A tyrosine on a helix of the target, a MIP18 family-like domain-containing protein, is the landmark of this site, with an arginine beside it and small nonpolar side chains nearby. The binder is a helical miniprotein of 78 residues. All structures and binding effects described here come from computation, and none has been measured at the bench.

Target sequence: MDEALKENLIGALENVIDPELGIDIVNLGLIYDVDLNEEGTAIVTMTLTAMGCPLAGHIEADVKAALSDIPEVKDTQVNIVWSPPWSKDKMSRYAKIALGIPD

Starting binder: SPELFARLYGFAKFLVKFLKRHGEYDFARRIAAAHAKGNIPGYRELIEVLRELAKNEKFRELAEAAIEDTEMVIRDLQ

Here is the predicted structure of the unmutated complex.
């Protein structure tokens, strides 16, 4: 997948909001990998801030919806992983400031 | 510097979306419009909007960080 297409996929994912934190899943550092295979299936490898989050299904649905607007994407597969574990250090500078988290 | 412009663009994009999520549609619109001018007058206008936003404690730290980044872009252009 070329870099321009990868940037488009990540840019679309910036519209997916974690409803508990009010911050997009990219700036929270929840996206570990984004790929697009030859069949047009986007494969998103991501985590959540806590195991057993009751909103995981809503976040998955929002990811699929956000990527469906990209012409190259015919289907989306979301893989939730727990390794490496998420930590607040994965957040962008802006997300930390918005949530009041010290460096 | 391309790095400074990219940093400000990313921050403006984040801030606009964040403000919309919190019901601050007028500030979001004004920030986007000022940033889009892409010149020193536009960046000075952006700072003025951000100073107004900073009066709200909820957004103060974000606004002040954005002012700092905008000032760095202005200095780079001078």
């Amino acid at each position: 997948m070329d870099e321009a297409l990868k940037e488009n996929l990540i840019g679309a994912l910036e519209n997916v909001i974690d409803p508990e934190l009010g911050i997009d899943i990219v700036n929270l550092g929840l996206i570990y990998d984004v790929d697009l295979n030859e069949e047009g299936t986007a494969i998103v490898t991501m985590t959540l801030t806590a195991m057993g989050c009751p909103l995981a299904g809503h976040i998955e649905a929002d990811v699929k919806a956000a990527l469906s607007d990209i012409p190259e994407v015919k289907d989306t597969q979301v893989n939730i992983v727990w390794s490496p574990p998420w930590s607040k250090d994965k957040m962008s500078r802006y997300a930390k400031i918005a949530l009041g988290i010290p460096d | 510097s391309p790095e400074l412009f990219a940093r400000l663009y990313g921050f403006a994009k984040f801030l606009v979306k964040f403000l919309k999520r919190h019901g601050e549609y007028d500030f979001a619109r004004r920030i986007a419009a000022a940033h889009a001018k892409g010149n020193i007058p536009g960046y000075r206008e952006l700072i003025e909007v951000l100073r107004e936003l900073a009066k709200n404690e909820k957004f103060r730290e974000l606004a002040e960080a954005a002012i700092e980044d905008t000032e760095m872009v202005i200095r780079d252009l001078q």

That tyrosine is Y94. At the start, binder helix 1 reaches from it across target I23 to target E14 and N15, while helix 4 meets target R93, I97 and A98. Each round modifies the reference, meaning the best design so far, and only a predicted improvement is carried forward.

## Round 1: positions 7, 14 and 68

By the model's reckoning, the variant with R to Y at position 7, F to Y at 14 and E to D at 68 is a far weaker binder than the reference. Binder F14 had rested against target I23, N27, Y94 and A98, where an added hydroxyl might be hard to bury. The variant has no reliable placement, however, and the substitutions cannot be judged separately.

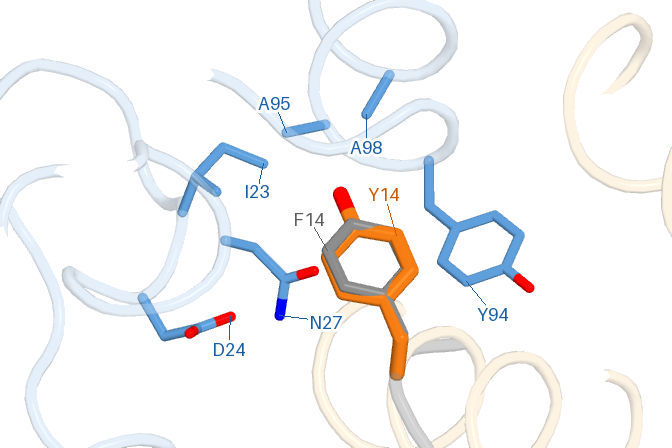
F to Y at position 14, overlaid on the reference pose, with the old side chain gray, the new one orange and target residues, including I23, N27 and Y94, blue. These views use one predicted model apiece and draw its polar contacts as dashes; the discussion ignores those that don't recur across predictions.

## Round 2: position 69

With D to W at position 69, predicted affinity falls sharply. The aspartate on binder helix 4 had formed a salt bridge with target R93. Tryptophan removes the charge and adds bulk, either of which could explain why no convincing complex emerges.

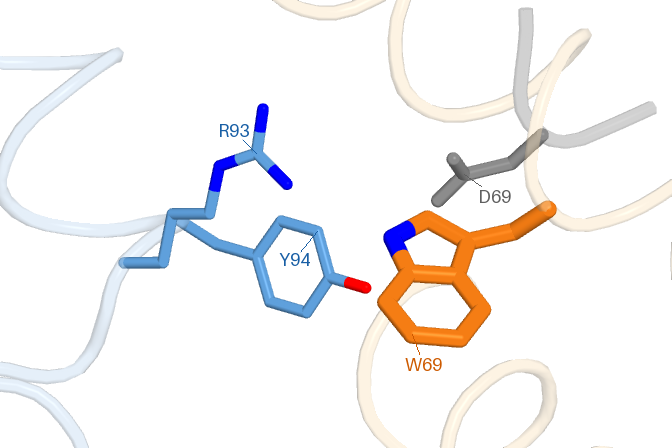
D to W at position 69, beside target R93 and Y94.

## Round 3: position 13

After K to R at position 13, the modelled interface is plausibly more stable. Arginine keeps the salt bridge to target E14, and binder K17, a turn along helix 1, gains a hydrogen bond to the backbone of target G11. The broader guanidinium group may pair more comfortably with the carboxylate. This variant becomes the reference.

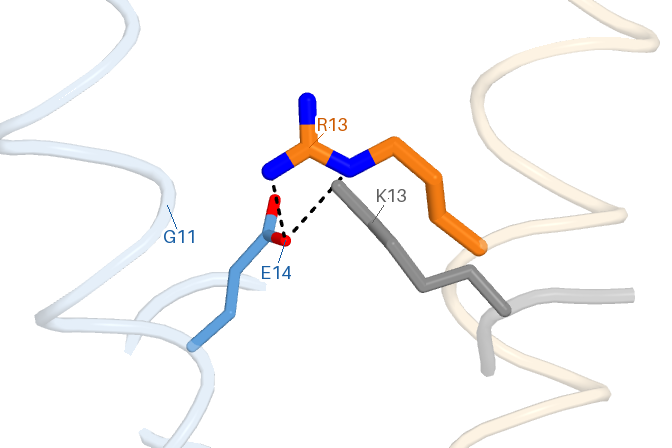
K to R at position 13, with target G11 and E14.

## Round 4: position 65

A to W at position 65 is predicted to impair binding severely. The alanine on helix 4 only grazes target R93 and I97, and the variant cannot be placed with confidence. Probably the gap admits a methyl group but not an indole.

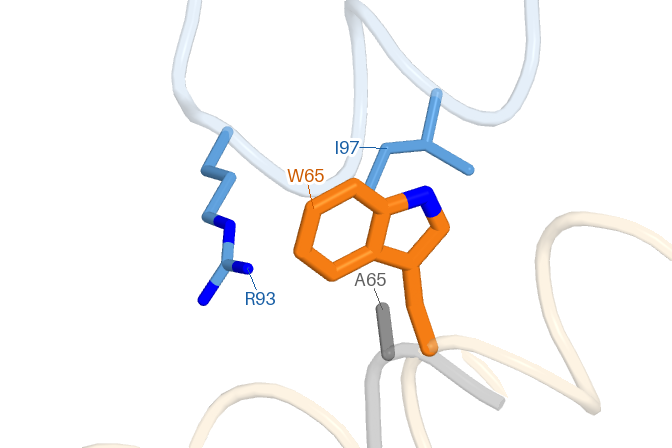
A to W at position 65, near target R93 and I97.

## Round 5: positions 18 and 62

F to V at position 18 and L to S at 62 send computed binding far below the reference. Binder F18 had covered target I23 and A98, and binder L62 had leaned on target Y94, I97 and A98. Shrinking both likely strips nonpolar surface from both helices, and no dependable pose remains.

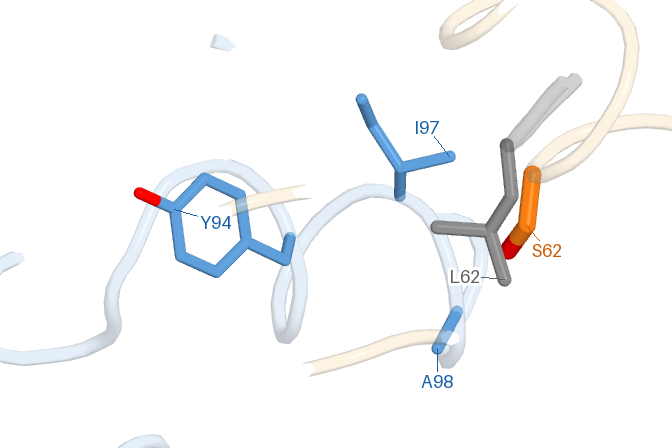
L to S at position 62, facing target Y94, I97 and A98.

## Round 6: position 14

The variant with F to I at position 14 looks, in the model, like a much worse binder than the reference. Its position on the target becomes uncertain. Isoleucine is still hydrophobic, so the patch around target I23, N27, Y94 and A98 seems to need the reach and flat shape of the phenyl ring.

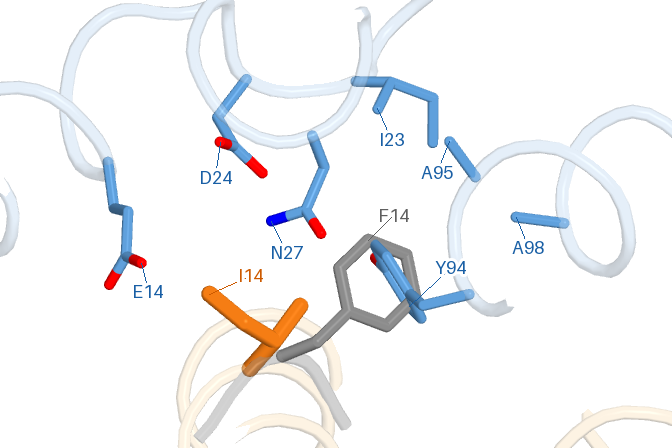
F to I at position 14, among target residues including I23, N27, Y94 and A98.

## Round 7: positions 61 and 68

With E to K at position 61 and E to R at 68, the model reckons the binder weaker than the reference. Position 61 just brushes target I97 either way, whereas binder E68 had a salt bridge to target R93 and the arginine finds no lasting partner. That lost pairing is the likelier cause, though it is not isolated.

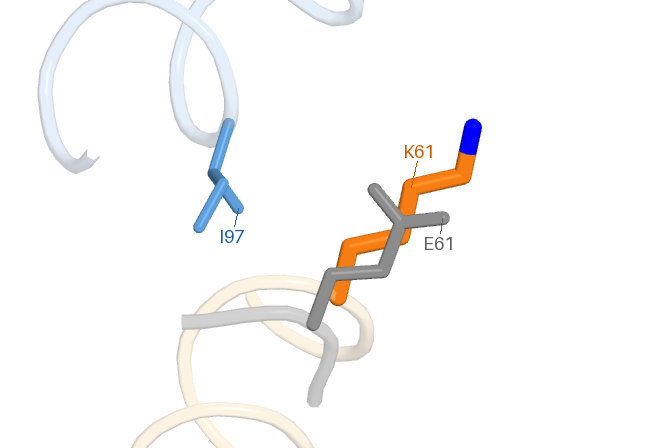
E to K at position 61, next to target I97.

## Round 8: positions 18 and 68

With F to T at position 18 and E to W at 68, expected affinity drops steeply. The substitutions remove a ring from target I23 and A98 and a countercharge from target R93. Either could matter, and the variant offers no trustworthy pose to inspect.

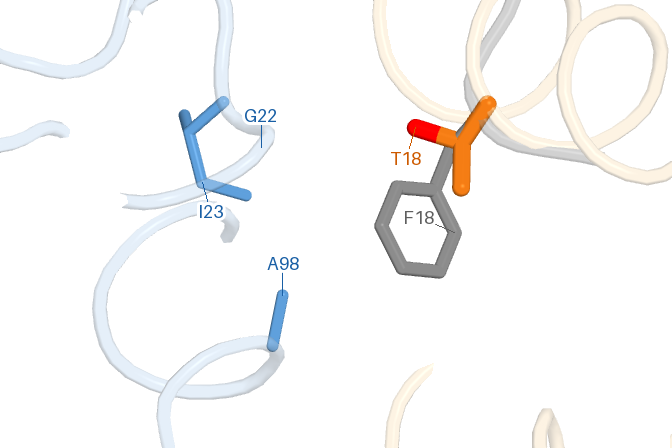
F to T at position 18, with target G22, I23 and A98.

## Round 9: positions 11, 17 and 62

After F to T at position 11, K to E at 17 and L to R at 62, the predicted interface is far less stable. Binder F11 had touched target Y94, and binder K17 had bonded to target G11, E14 and N15. With no settled pose, one can only infer that an acid facing target E14, or a charge replacing leucine against target I97 and A98, is unwelcome.

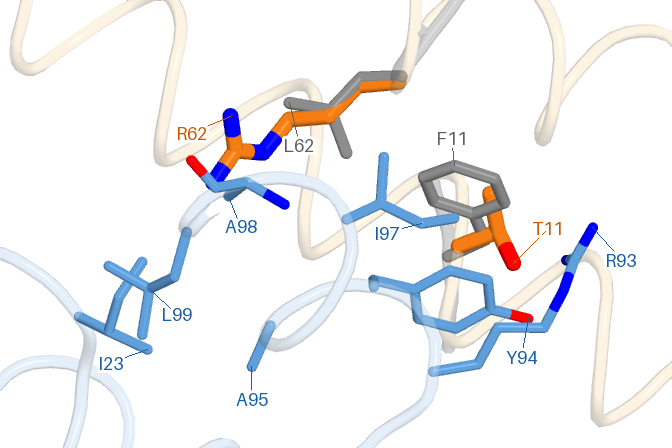
L to R at position 62 and F to T at 11, overlaid on the reference pose near target Y94, I97 and A98.

## Round 10: position 18

F to S at position 18 probably impairs binding, according to the model. Serine loses the ring's hold on target I23 and A98, presumably being too short and polar for that surface. Binder K17 gains packing against target E14, but this does not make up the difference.

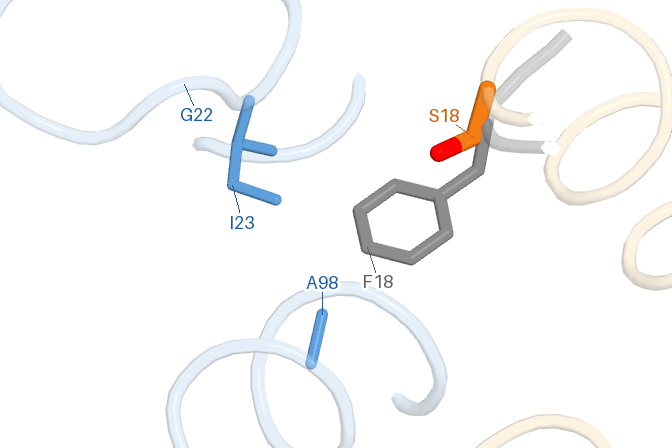
F to S at position 18, opposite target G22, I23 and A98.

## Round 11: position 7

R to H at position 7 leaves computed binding about level with the reference. The arginine on helix 1 had lain against target R93 despite their like charges. Histidine packs against target Y94 instead and retains the backbone hydrogen bond to it, so gains and losses may cancel. The reference keeps its arginine.

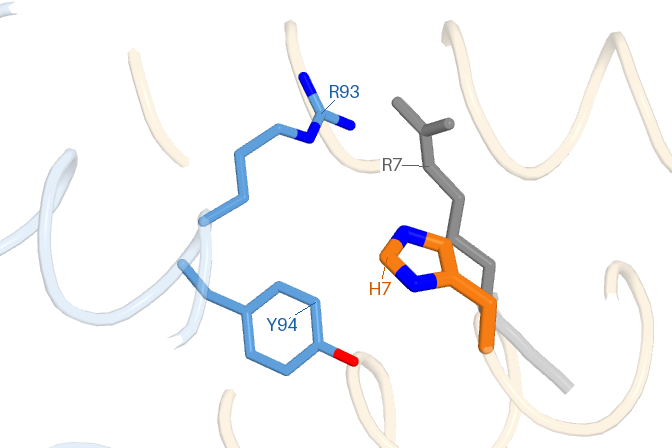
R to H at position 7, beside target R93 and Y94.

## Round 12: positions 61 and 69

The variant with E to R at position 61 and D to K at 69 looks far worse than the reference in predicted binding. Binder D69 had paired with target R93 and hydrogen bonded to target Y94, while binder E61 hardly met the target. No clear pose survives, and repulsion between the lysine and target R93 is a reasonable suspect.

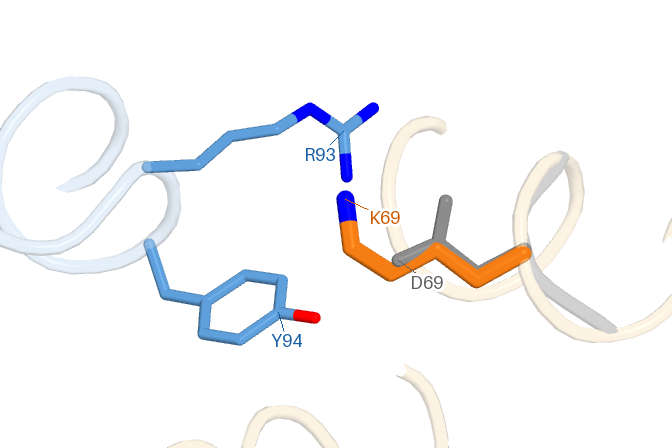
D to K at position 69, overlaid on the reference pose by target R93 and Y94.

## Round 13: positions 7 and 69

By the model's reckoning, R to V at position 7 with D to V at 69 gives a far weaker binder. Binder V7 retains contact with target R93 and Y94, and binder F11 picks up target I97, but V69 loses the aspartate's salt bridge and hydrogen bond. Together with rounds 2 and 12, this suggests that the carboxylate matters.

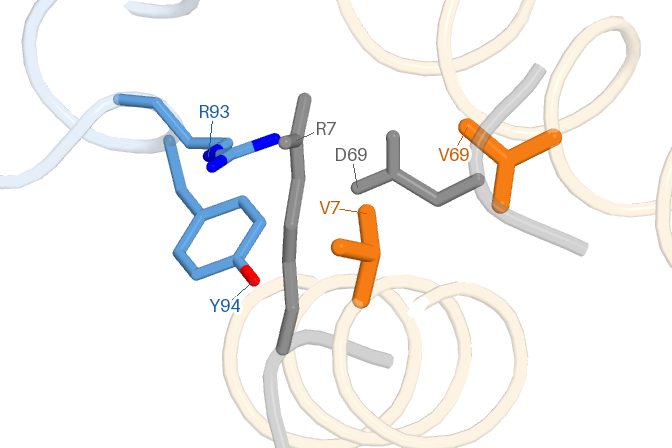
R to V at position 7 and D to V at 69, with target R93 and Y94.

## Round 14: position 13

With R to S at position 13, predicted affinity falls. Serine scarcely reaches target E14, so the salt bridge goes, as does the bond from binder K17 to the backbone of target G11. A long, positive side chain appears to suit this spot.

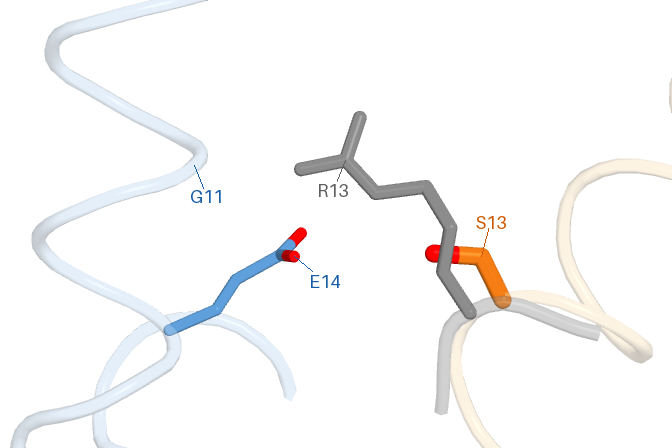
R to S at position 13, near target G11 and E14.

## Round 15: positions 7 and 13

After R to E at position 7 and R to K at 13, the computed interface is plausibly more stable. Glutamate turns a like-charge encounter with target R93 into a salt bridge, and lysine still pairs with target E14. Since lysine restores the starting residue, the advantage over the start belongs to position 7. This variant is now the reference.

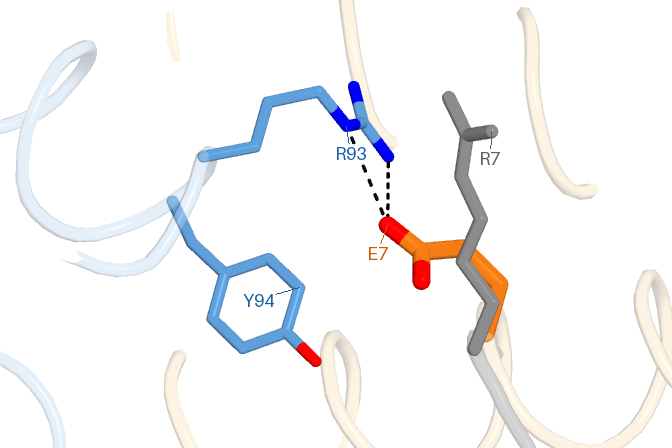
R to E at position 7, facing target R93 and Y94.

## Round 16: positions 10, 21 and 62

Together, G to Y at position 10, R to V at 21 and L to V at 62 are expected to impair binding. Binder Y10 settles against target Y94, V21 adds target G22 to its contact with I17, and V62 keeps target I97 but loses A98. Binder E7 and A65 also gain packing. The shorter side chain at 62 may be costly, but the contacts do not clearly explain the decline.

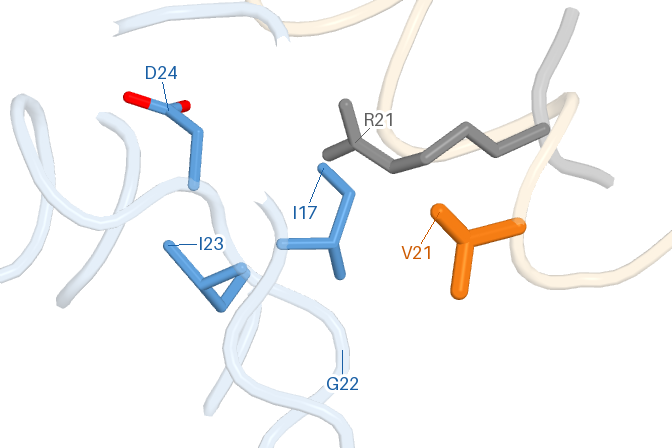
R to V at position 21, with target I17, G22, I23 and D24.

## Round 17: positions 11, 13 and 18

F to A at position 11, K to R at 13 and F to Y at 18 lift predicted binding above the reference. Binder A11 still touches target Y94, Y18 preserves the ring contact with target I23 and A98, and R13 bridges target E7 as well as E14. Binder Y9 gains a hydrogen bond to target E7, binder A65 gains a backbone hydrogen bond to target Y94, and binder K17 packs against target E14. The binder's own E7 loses its bridge to target R93.

Arginine's contribution would fit round 3, and alanine may let helix 4 approach target Y94, but the credit cannot be divided. All three substitutions pass into the reference.

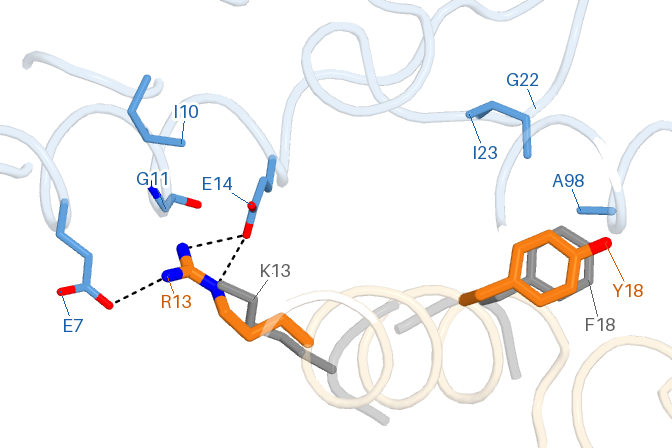
F to Y at position 18 and K to R at 13, with target residues including E7, E14, I23 and A98.

## Round 18: position 17

The variant with K to G at position 17 looks, in the model, like neither a better nor a worse binder than the reference. Glycine gives up the contacts with target G11, E14 and N15, and binder Y9 loses its bond to target E7. New packing of binder R13 on target E14 may compensate, or the lysine's polar contacts may be worth little in water. The reference keeps K17.

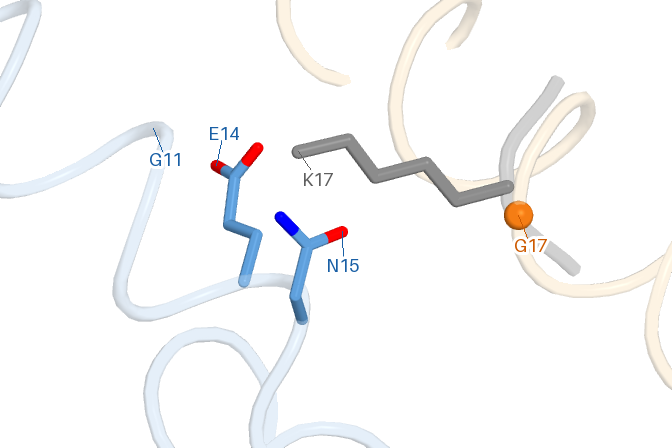
K to G at position 17, beside target G11, E14 and N15.

## The resulting design

The best design is that of round 17, predicted to bind far better than the start and with a confidently modelled interface. It carries R to E at position 7, F to A at 11, K to R at 13 and F to Y at 18.

Final binder: SPELFAELYGAARFLVKYLKRHGEYDFARRIAAAHAKGNIPGYRELIEVLRELAKNEKFRELAEAAIEDTEMVIRDLQ

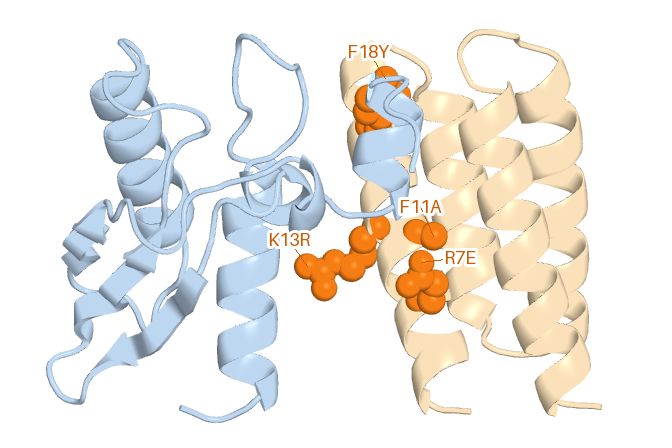
The final complex, with the target pale blue, the binder pale orange and side chains that differ from the start as orange spheres.

## What this target wants

The predictions favor a nonpolar center over target I23, Y94, I97 and A98. On the binder, that means phenylalanine at 14, an aromatic ring at 18 and probably leucine at 62, although 62 is only ever changed in combination. Alanine fits at 65 and can suffice at 11.

Around that center they favor complementary charges: a long basic residue at binder position 13, preferably arginine, toward target E7 and E14, and acids toward target R93. Aspartate at binder position 69 has the strongest support, with glutamate probably useful at 68 and preferred over arginine at 7, although that bridge is absent from the final model. Binder K17 appears dispensable despite its contacts. The substitutions to avoid are those that remove the rings at 14 or 18, put a bulky residue at 65, take the charge from 13, or replace the acids facing target R93.